# Designing a minibinder for a RelE/StbE family toxin

The target is a bacterial mRNA interferase of the RelE/StbE family, the toxin of a type II toxin-antitoxin system. Its binding site spans an exposed strand near the N-terminus and the neighboring helices.

Target sequence: MYKLDFTQNGFSSLGSLDKNVAQRILNKLKWLISNADEVRHISLRSNLAGLYKFRIGDWRVIYAIDQSRKILTVHKIGHRKDVYAD

The starting binder has 75 residues in three helices, with a loop between the first two lying along the target's strand.

Starting sequence: SVEEKKREVRYGIELLEILTPEDIKSLLKRAKKLRKEVGEEEDKTESLKELSSLLTQFIELAKKRLKEIEEEENQ

All structures and outcomes here come from computation, and none has been confirmed by experiment. Each variant is made from, and compared with, the best design so far, called the baseline. Mutations are always in the binder.

## 1. Tyr11 to Arg

Tyr11, in helix 1, rests against the target's Leu14, Ala22 and Leu26. What happens with Arg there?

Prediction: The variant binds far worse and has no reliable modelled pose. A charged side chain probably suits this nonpolar patch poorly.

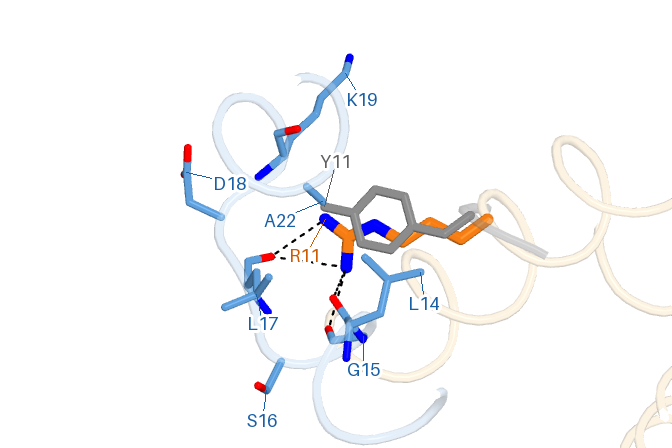
Tyr11 to Arg near the target's Leu14 and Ala22, with the old side chain gray, the new one orange and target residues blue. Here and below, any dashes link polar atoms that lie close in one sampled model; only those that persist from model to model count as bonds in the text.

## 2. Thr20 to Tyr

Thr20, in the loop, shares a backbone hydrogen bond with the target's Leu4 and touches its Ile71. How does Tyr compare?

Prediction: Affinity falls sharply, and the binder's placement becomes uncertain. The large ring may keep the two backbones from pairing.

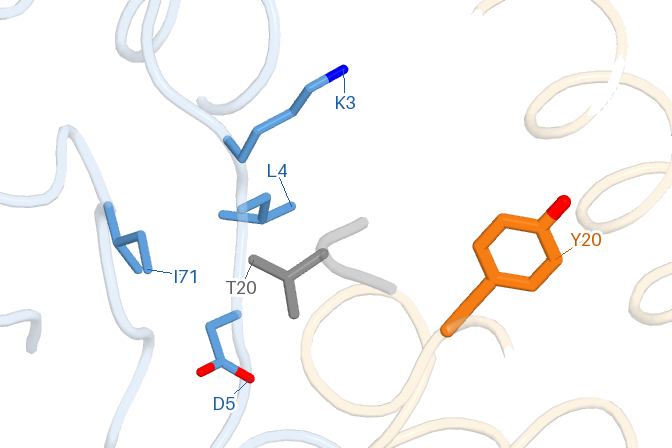
Thr20 to Tyr, overlaid on the earlier pose, beside the target's Leu4 and Ile71.

## 3. Arg7 to Gln, Glu8 to Tyr, Ile18 to Glu

In helix 1, Arg7 hydrogen-bonds to the target's Gly15 backbone, while Glu8 grazes its Phe11, Ser12 and Gly15. Loop residue Ile18 pairs backbones with the target's Leu4 and contacts both Leu4 and Ile33. What do these mutations do together?

Prediction: They are very harmful, leaving no dependable pose. Placing a charge among nonpolar residues at position 18 is a plausible cause, though any of the three could contribute.

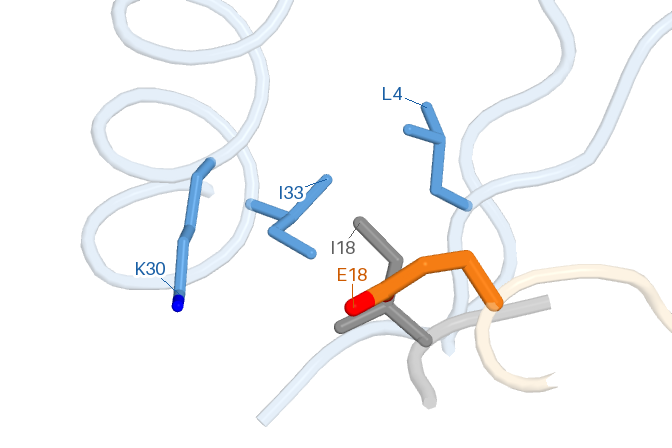
Ile18 to Glu near the target's Leu4, Lys30 and Ile33.

## 4. Ile18 to Val

Ile18 lies against the target's Leu4 and Ile33. What comes of removing one carbon?

Prediction: The variant binds better and becomes the baseline. Val18 keeps the same contacts and backbone bond, so these do not explain the gain. The smaller branched side chain may simply fit more comfortably.

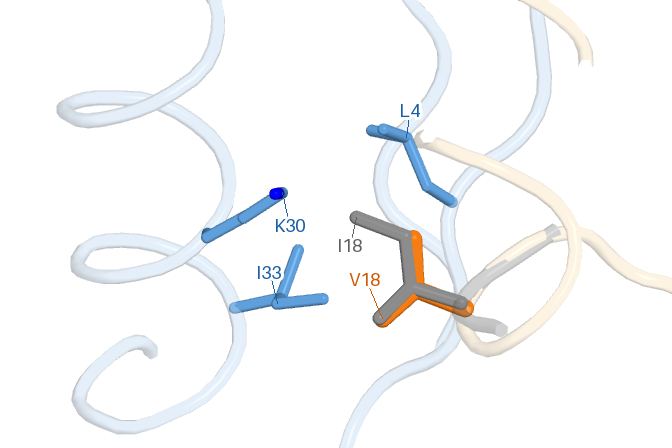
Ile18 to Val beside the target's Leu4 and Ile33.

## 5. Glu4 to Gln

Glu4, early in helix 1, touches the target's Gly15. Does its charge matter?

Prediction: The mutation is harmless but brings no clear gain, so the baseline stays. Gln4 touches the target's Gly15 and Ser16, and nearby contacts shift a little. The charge appears dispensable.

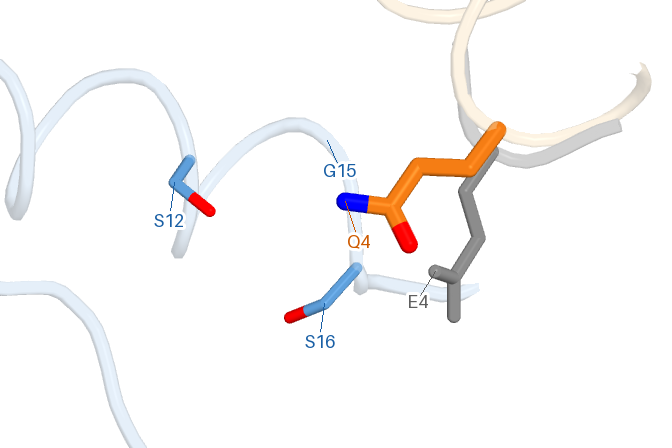
Glu4 to Gln near the target's Ser12, Gly15 and Ser16.

## 6. Glu14 to Asp, Leu15 to Met, Glu17 to Arg

In helix 1, Glu14 hydrogen-bonds to the target's Gln23 and forms a salt bridge with its Lys30, while Leu15 contacts its Phe6 and Leu26. Loop residue Glu17 only brushes the target's Lys3. How does this combination fare?

Prediction: Affinity decreases greatly, and no trustworthy pose emerges. Asp may be too short for its partners, Met may fit poorly, and Arg may repel the target's Lys3, but this variant cannot separate those effects.

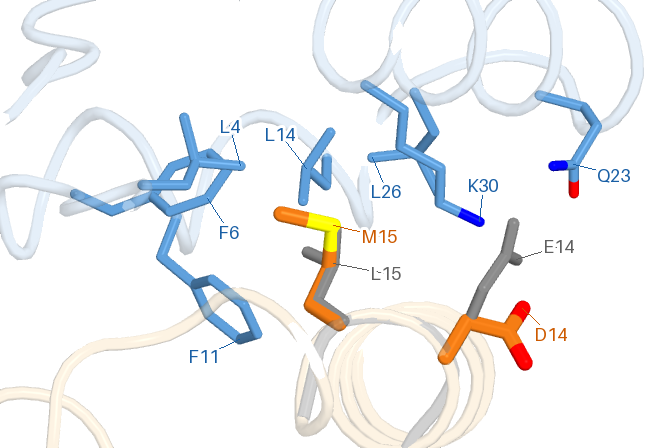
Leu15 to Met and Glu14 to Asp, overlaid on the earlier pose, near the target's Phe6, Gln23, Leu26 and Lys30.

## 7. Tyr11 to Arg

With Val18 in place, Tyr11 still covers the target's Leu14, Ala22 and Leu26. What does Arg do in this setting?

Prediction: The variant is again far inferior by the score, with no settled pose. Val18 evidently cannot make up for losing the ring.

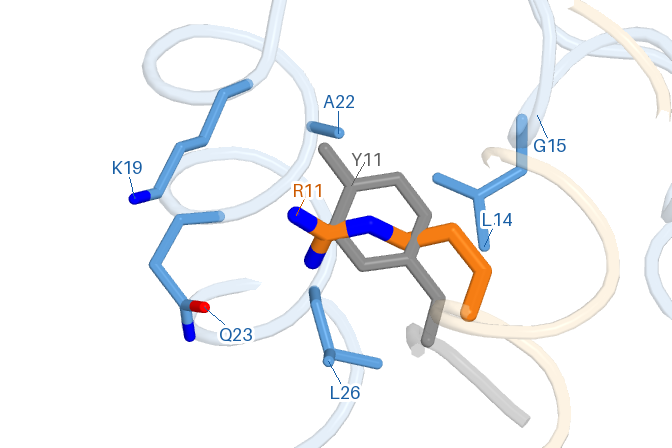
Tyr11 to Arg among the target's Leu14, Ala22 and Leu26.

## 8. Leu19 to Phe

Loop residue Leu19 nestles against the target's Leu4 and Phe6. How does an aromatic side chain do here?

Prediction: Affinity drops steeply, and the complex cannot be modelled reliably. Phe is also hydrophobic, so its rigid bulk is the likely problem.

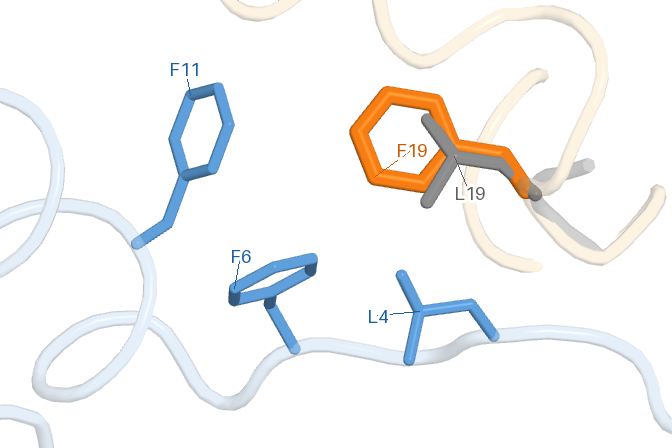
Leu19 to Phe beside the target's Leu4, Phe6 and Phe11.

## 9. Glu4 to Gln, Val18 to Ile, Glu70 to Ala

Glu4 touches the target's Gly15, Val18 meets its Leu4 and Ile33, and Glu70 in helix 3 has no lasting target contact. What is the combined effect?

Prediction: The variant binds worse. All three positions keep their contact patterns, and the binder's Thr20 even gains a hydrogen bond to the target's Asp5. Given variants 4 and 5, the return to Ile18 is the likeliest cause, although Ala70 is untested alone.

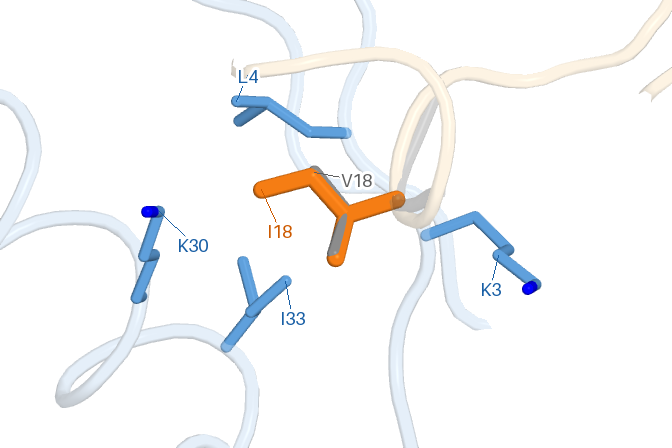
Val18 to Ile near the target's Leu4 and Ile33.

## 10. Glu46 to Asp

Glu46, in helix 3, makes no persistent contact with the target. What does shortening it do?

Prediction: Affinity is essentially unchanged, and the baseline stands. Asp46 keeps the charge and also stays clear of the target, which probably explains the result.

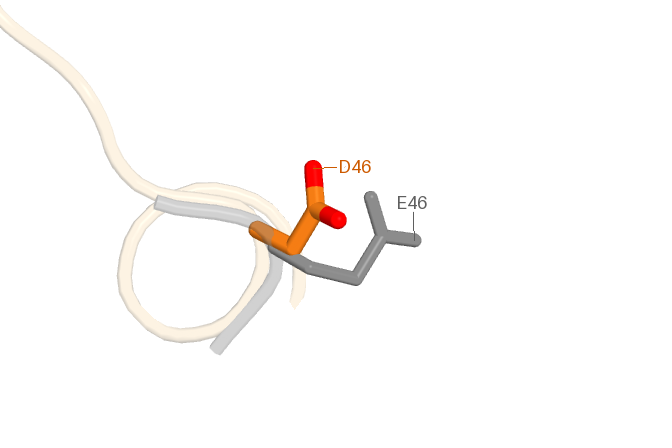
Glu46 to Asp, with no target residue close enough to draw.

## 11. Leu15 to Met

Leu15 sits against the target's Phe6 and Leu26. What does Met do on its own?

Prediction: It is very harmful, leaving the pose in doubt. Leu's branched shape seems to matter as well as its hydrophobicity. This mutation alone could account for variant 6.

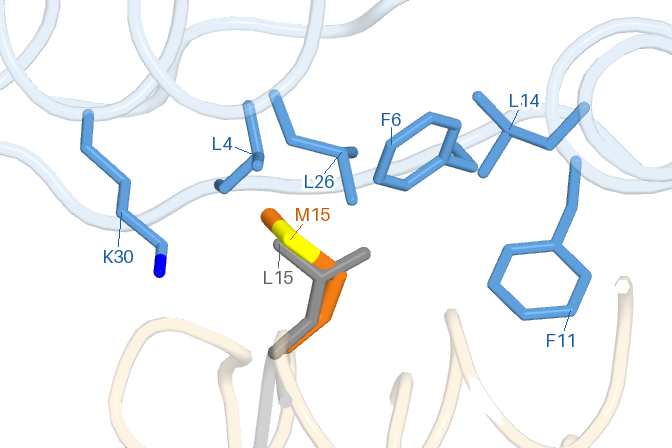
Leu15 to Met, overlaid on the earlier pose, near the target's Phe6 and Leu26.

## 12. Tyr11 to Asn

Tyr11 spans the target's Leu14, Ala22 and Leu26. How does a small, neutral, polar residue compare?

Prediction: The variant binds much worse, with no credible pose. Since both Asn and Arg fare badly, the shared problem is probably the loss of the ring's broad nonpolar surface.

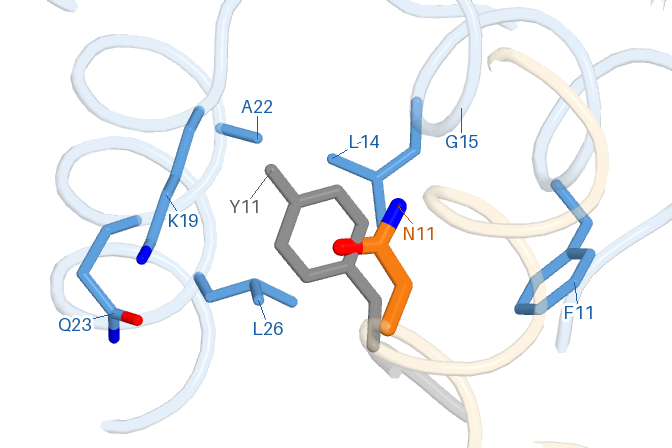
Tyr11 to Asn near the target's Leu14, Ala22 and Leu26.

## 13. Glu4 to Ile, Leu27 to Gly, Arg30 to Thr

Glu4 touches the target's Gly15. In helix 2, Leu27 leans on the target's Phe11, and Arg30 grazes its Gln8 and Phe11. What follows from changing all three?

Prediction: Affinity falls a long way, and the binder's position is unresolved. Gly27 removes a hydrophobic side chain and may loosen the helix, but the other mutations could share responsibility.

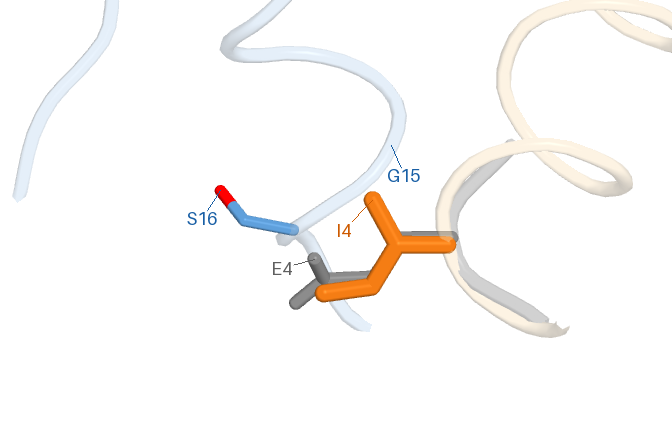
Glu4 to Ile, overlaid on the earlier pose, near the target's Gly15 and Ser16.

## 14. Arg30 to His

Arg30 makes only glancing contact with the target's Gln8 and Phe11. What happens with His?

Prediction: The variant is far inferior by the score and lacks a reliable pose. Such light contacts do not explain so large a loss, though a stiff ring may fit badly here.

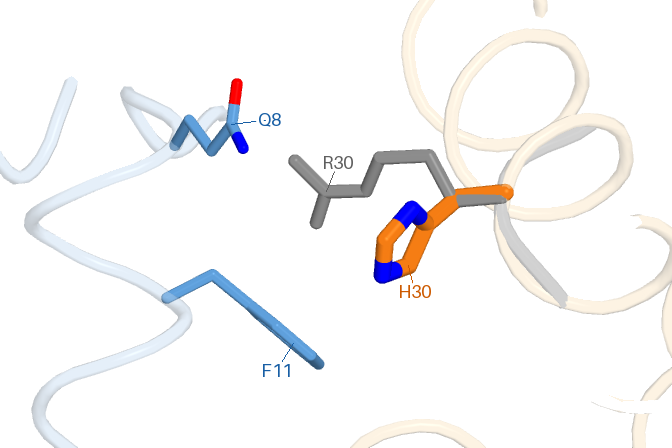
Arg30 to His, overlaid on the earlier pose, beside the target's Gln8 and Phe11.

## 15. Leu19 to Met, Arg30 to Gln, Leu61 to Lys

Leu19 contacts the target's Leu4 and Phe6, Arg30 skims its Gln8 and Phe11, and Leu61 in helix 3 has no regular target contact. How does this trio perform?

Prediction: Affinity increases, and all three mutations enter the baseline. Met19 retains contact with the target's Phe6, Gln30 brushes its Gln8, and Lys61 stays off the interface. Helix 1 gains contacts with the target's Phe11, Leu17 and Leu26. No single mutation can be credited, but position 30 evidently need not be charged.

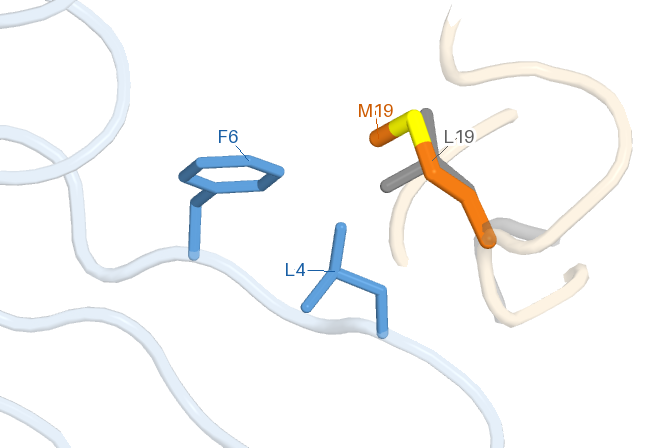
Leu19 to Met beside the target's Leu4 and Phe6.

## 16. Asp23 to Lys

Asp23, in helix 2, hydrogen-bonds to the target's Phe6 backbone and lies against its similarly charged Asp5. What does reversing the charge do?

Prediction: The variant binds far better and becomes the baseline. Lys23 forms a salt bridge with the target's Asp5, touches Phe6 and keeps the bond to its backbone. The binder's Gln30 also gains a hydrogen bond to the target's Gln8. Replacing repulsion with attraction probably drives the gain.

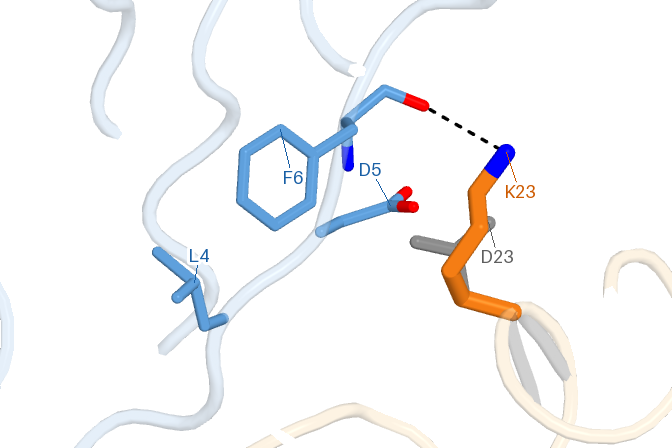
Asp23 to Lys beside the target's Asp5 and Phe6.

## 17. Glu4 to Gln, Val9 to Ala, Met19 to Leu

Glu4 touches the target's Gly15, and Val9 in helix 1 has no consistent target contact. Met19 now only grazes the target's Lys3, Leu4, Phe6 and Phe11. What do these mutations yield?

Prediction: Affinity rises, and all three are kept. Gln4 hydrogen-bonds to the target's Ser12, Leu19 settles against its Leu4 and Phe6, and Ala9 remains off the interface. Restored packing at position 19 may help, as may the new bonds, though Gln4 alone is neutral in variant 5.

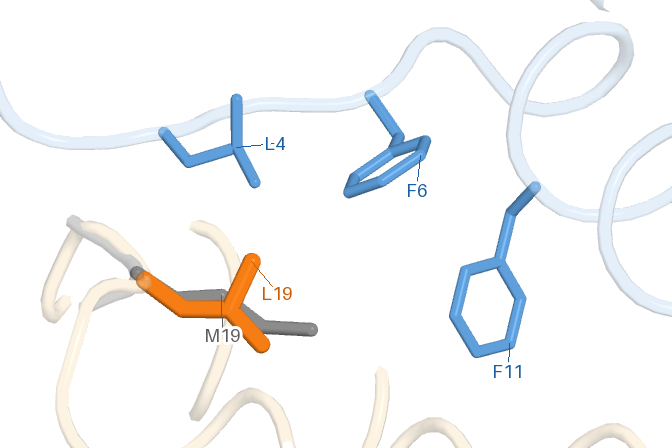
Met19 to Leu near the target's Leu4, Phe6 and Phe11.

## The best design

Variant 17 is the best overall, with a confidently modelled interface and much higher predicted affinity than the start. It carries Glu4 to Gln, Val9 to Ala, Ile18 to Val, Asp23 to Lys, Arg30 to Gln and Leu61 to Lys.

Final sequence: SVEQKKREARYGIELLEVLTPEKIKSLLKQAKKLRKEVGEEEDKTESLKELSSLLTQFIEKAKKRLKEIEEEENQ

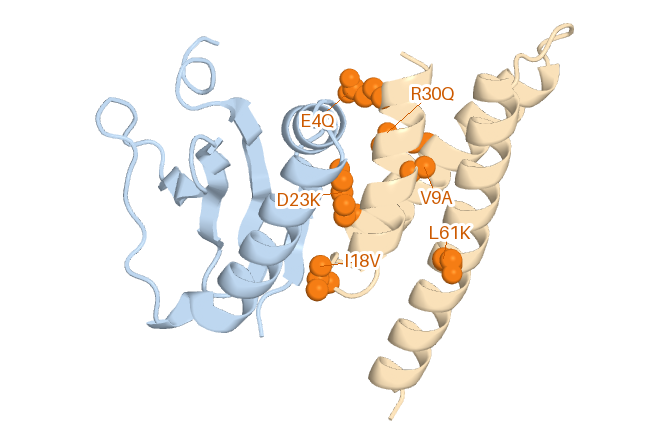
The final complex, with the target pale blue, the binder pale orange and side chains that differ from the start as orange spheres.

## What this target wants

The predictions favor a closely fitted hydrophobic center. The binder's Tyr11 covers the target's Leu14 and Ala22, Leu15 meets its Phe6 and Leu26, and Leu19 meets its Leu4 and Phe6. Leu27 rests on the target's Phe11, though it is never mutated alone. In the loop, small branched residues suit positions 18 and 20, where Val and Thr pair backbones with the target's Leu4.

Around that center, the predictions favor Lys23 beside the target's Asp5, although the salt bridge itself does not persist in the final model. The binder's Glu14 pairs with the target's Gln23 and Lys30, while Gln4 and Gln30 reach its Ser12 and Gln8, but their separate benefits are unproven.

The predictions argue against Arg or Asn at binder position 11, Met at 15, aromatic bulk at 19 or 20, His at 30, and a negative charge facing the target's Asp5.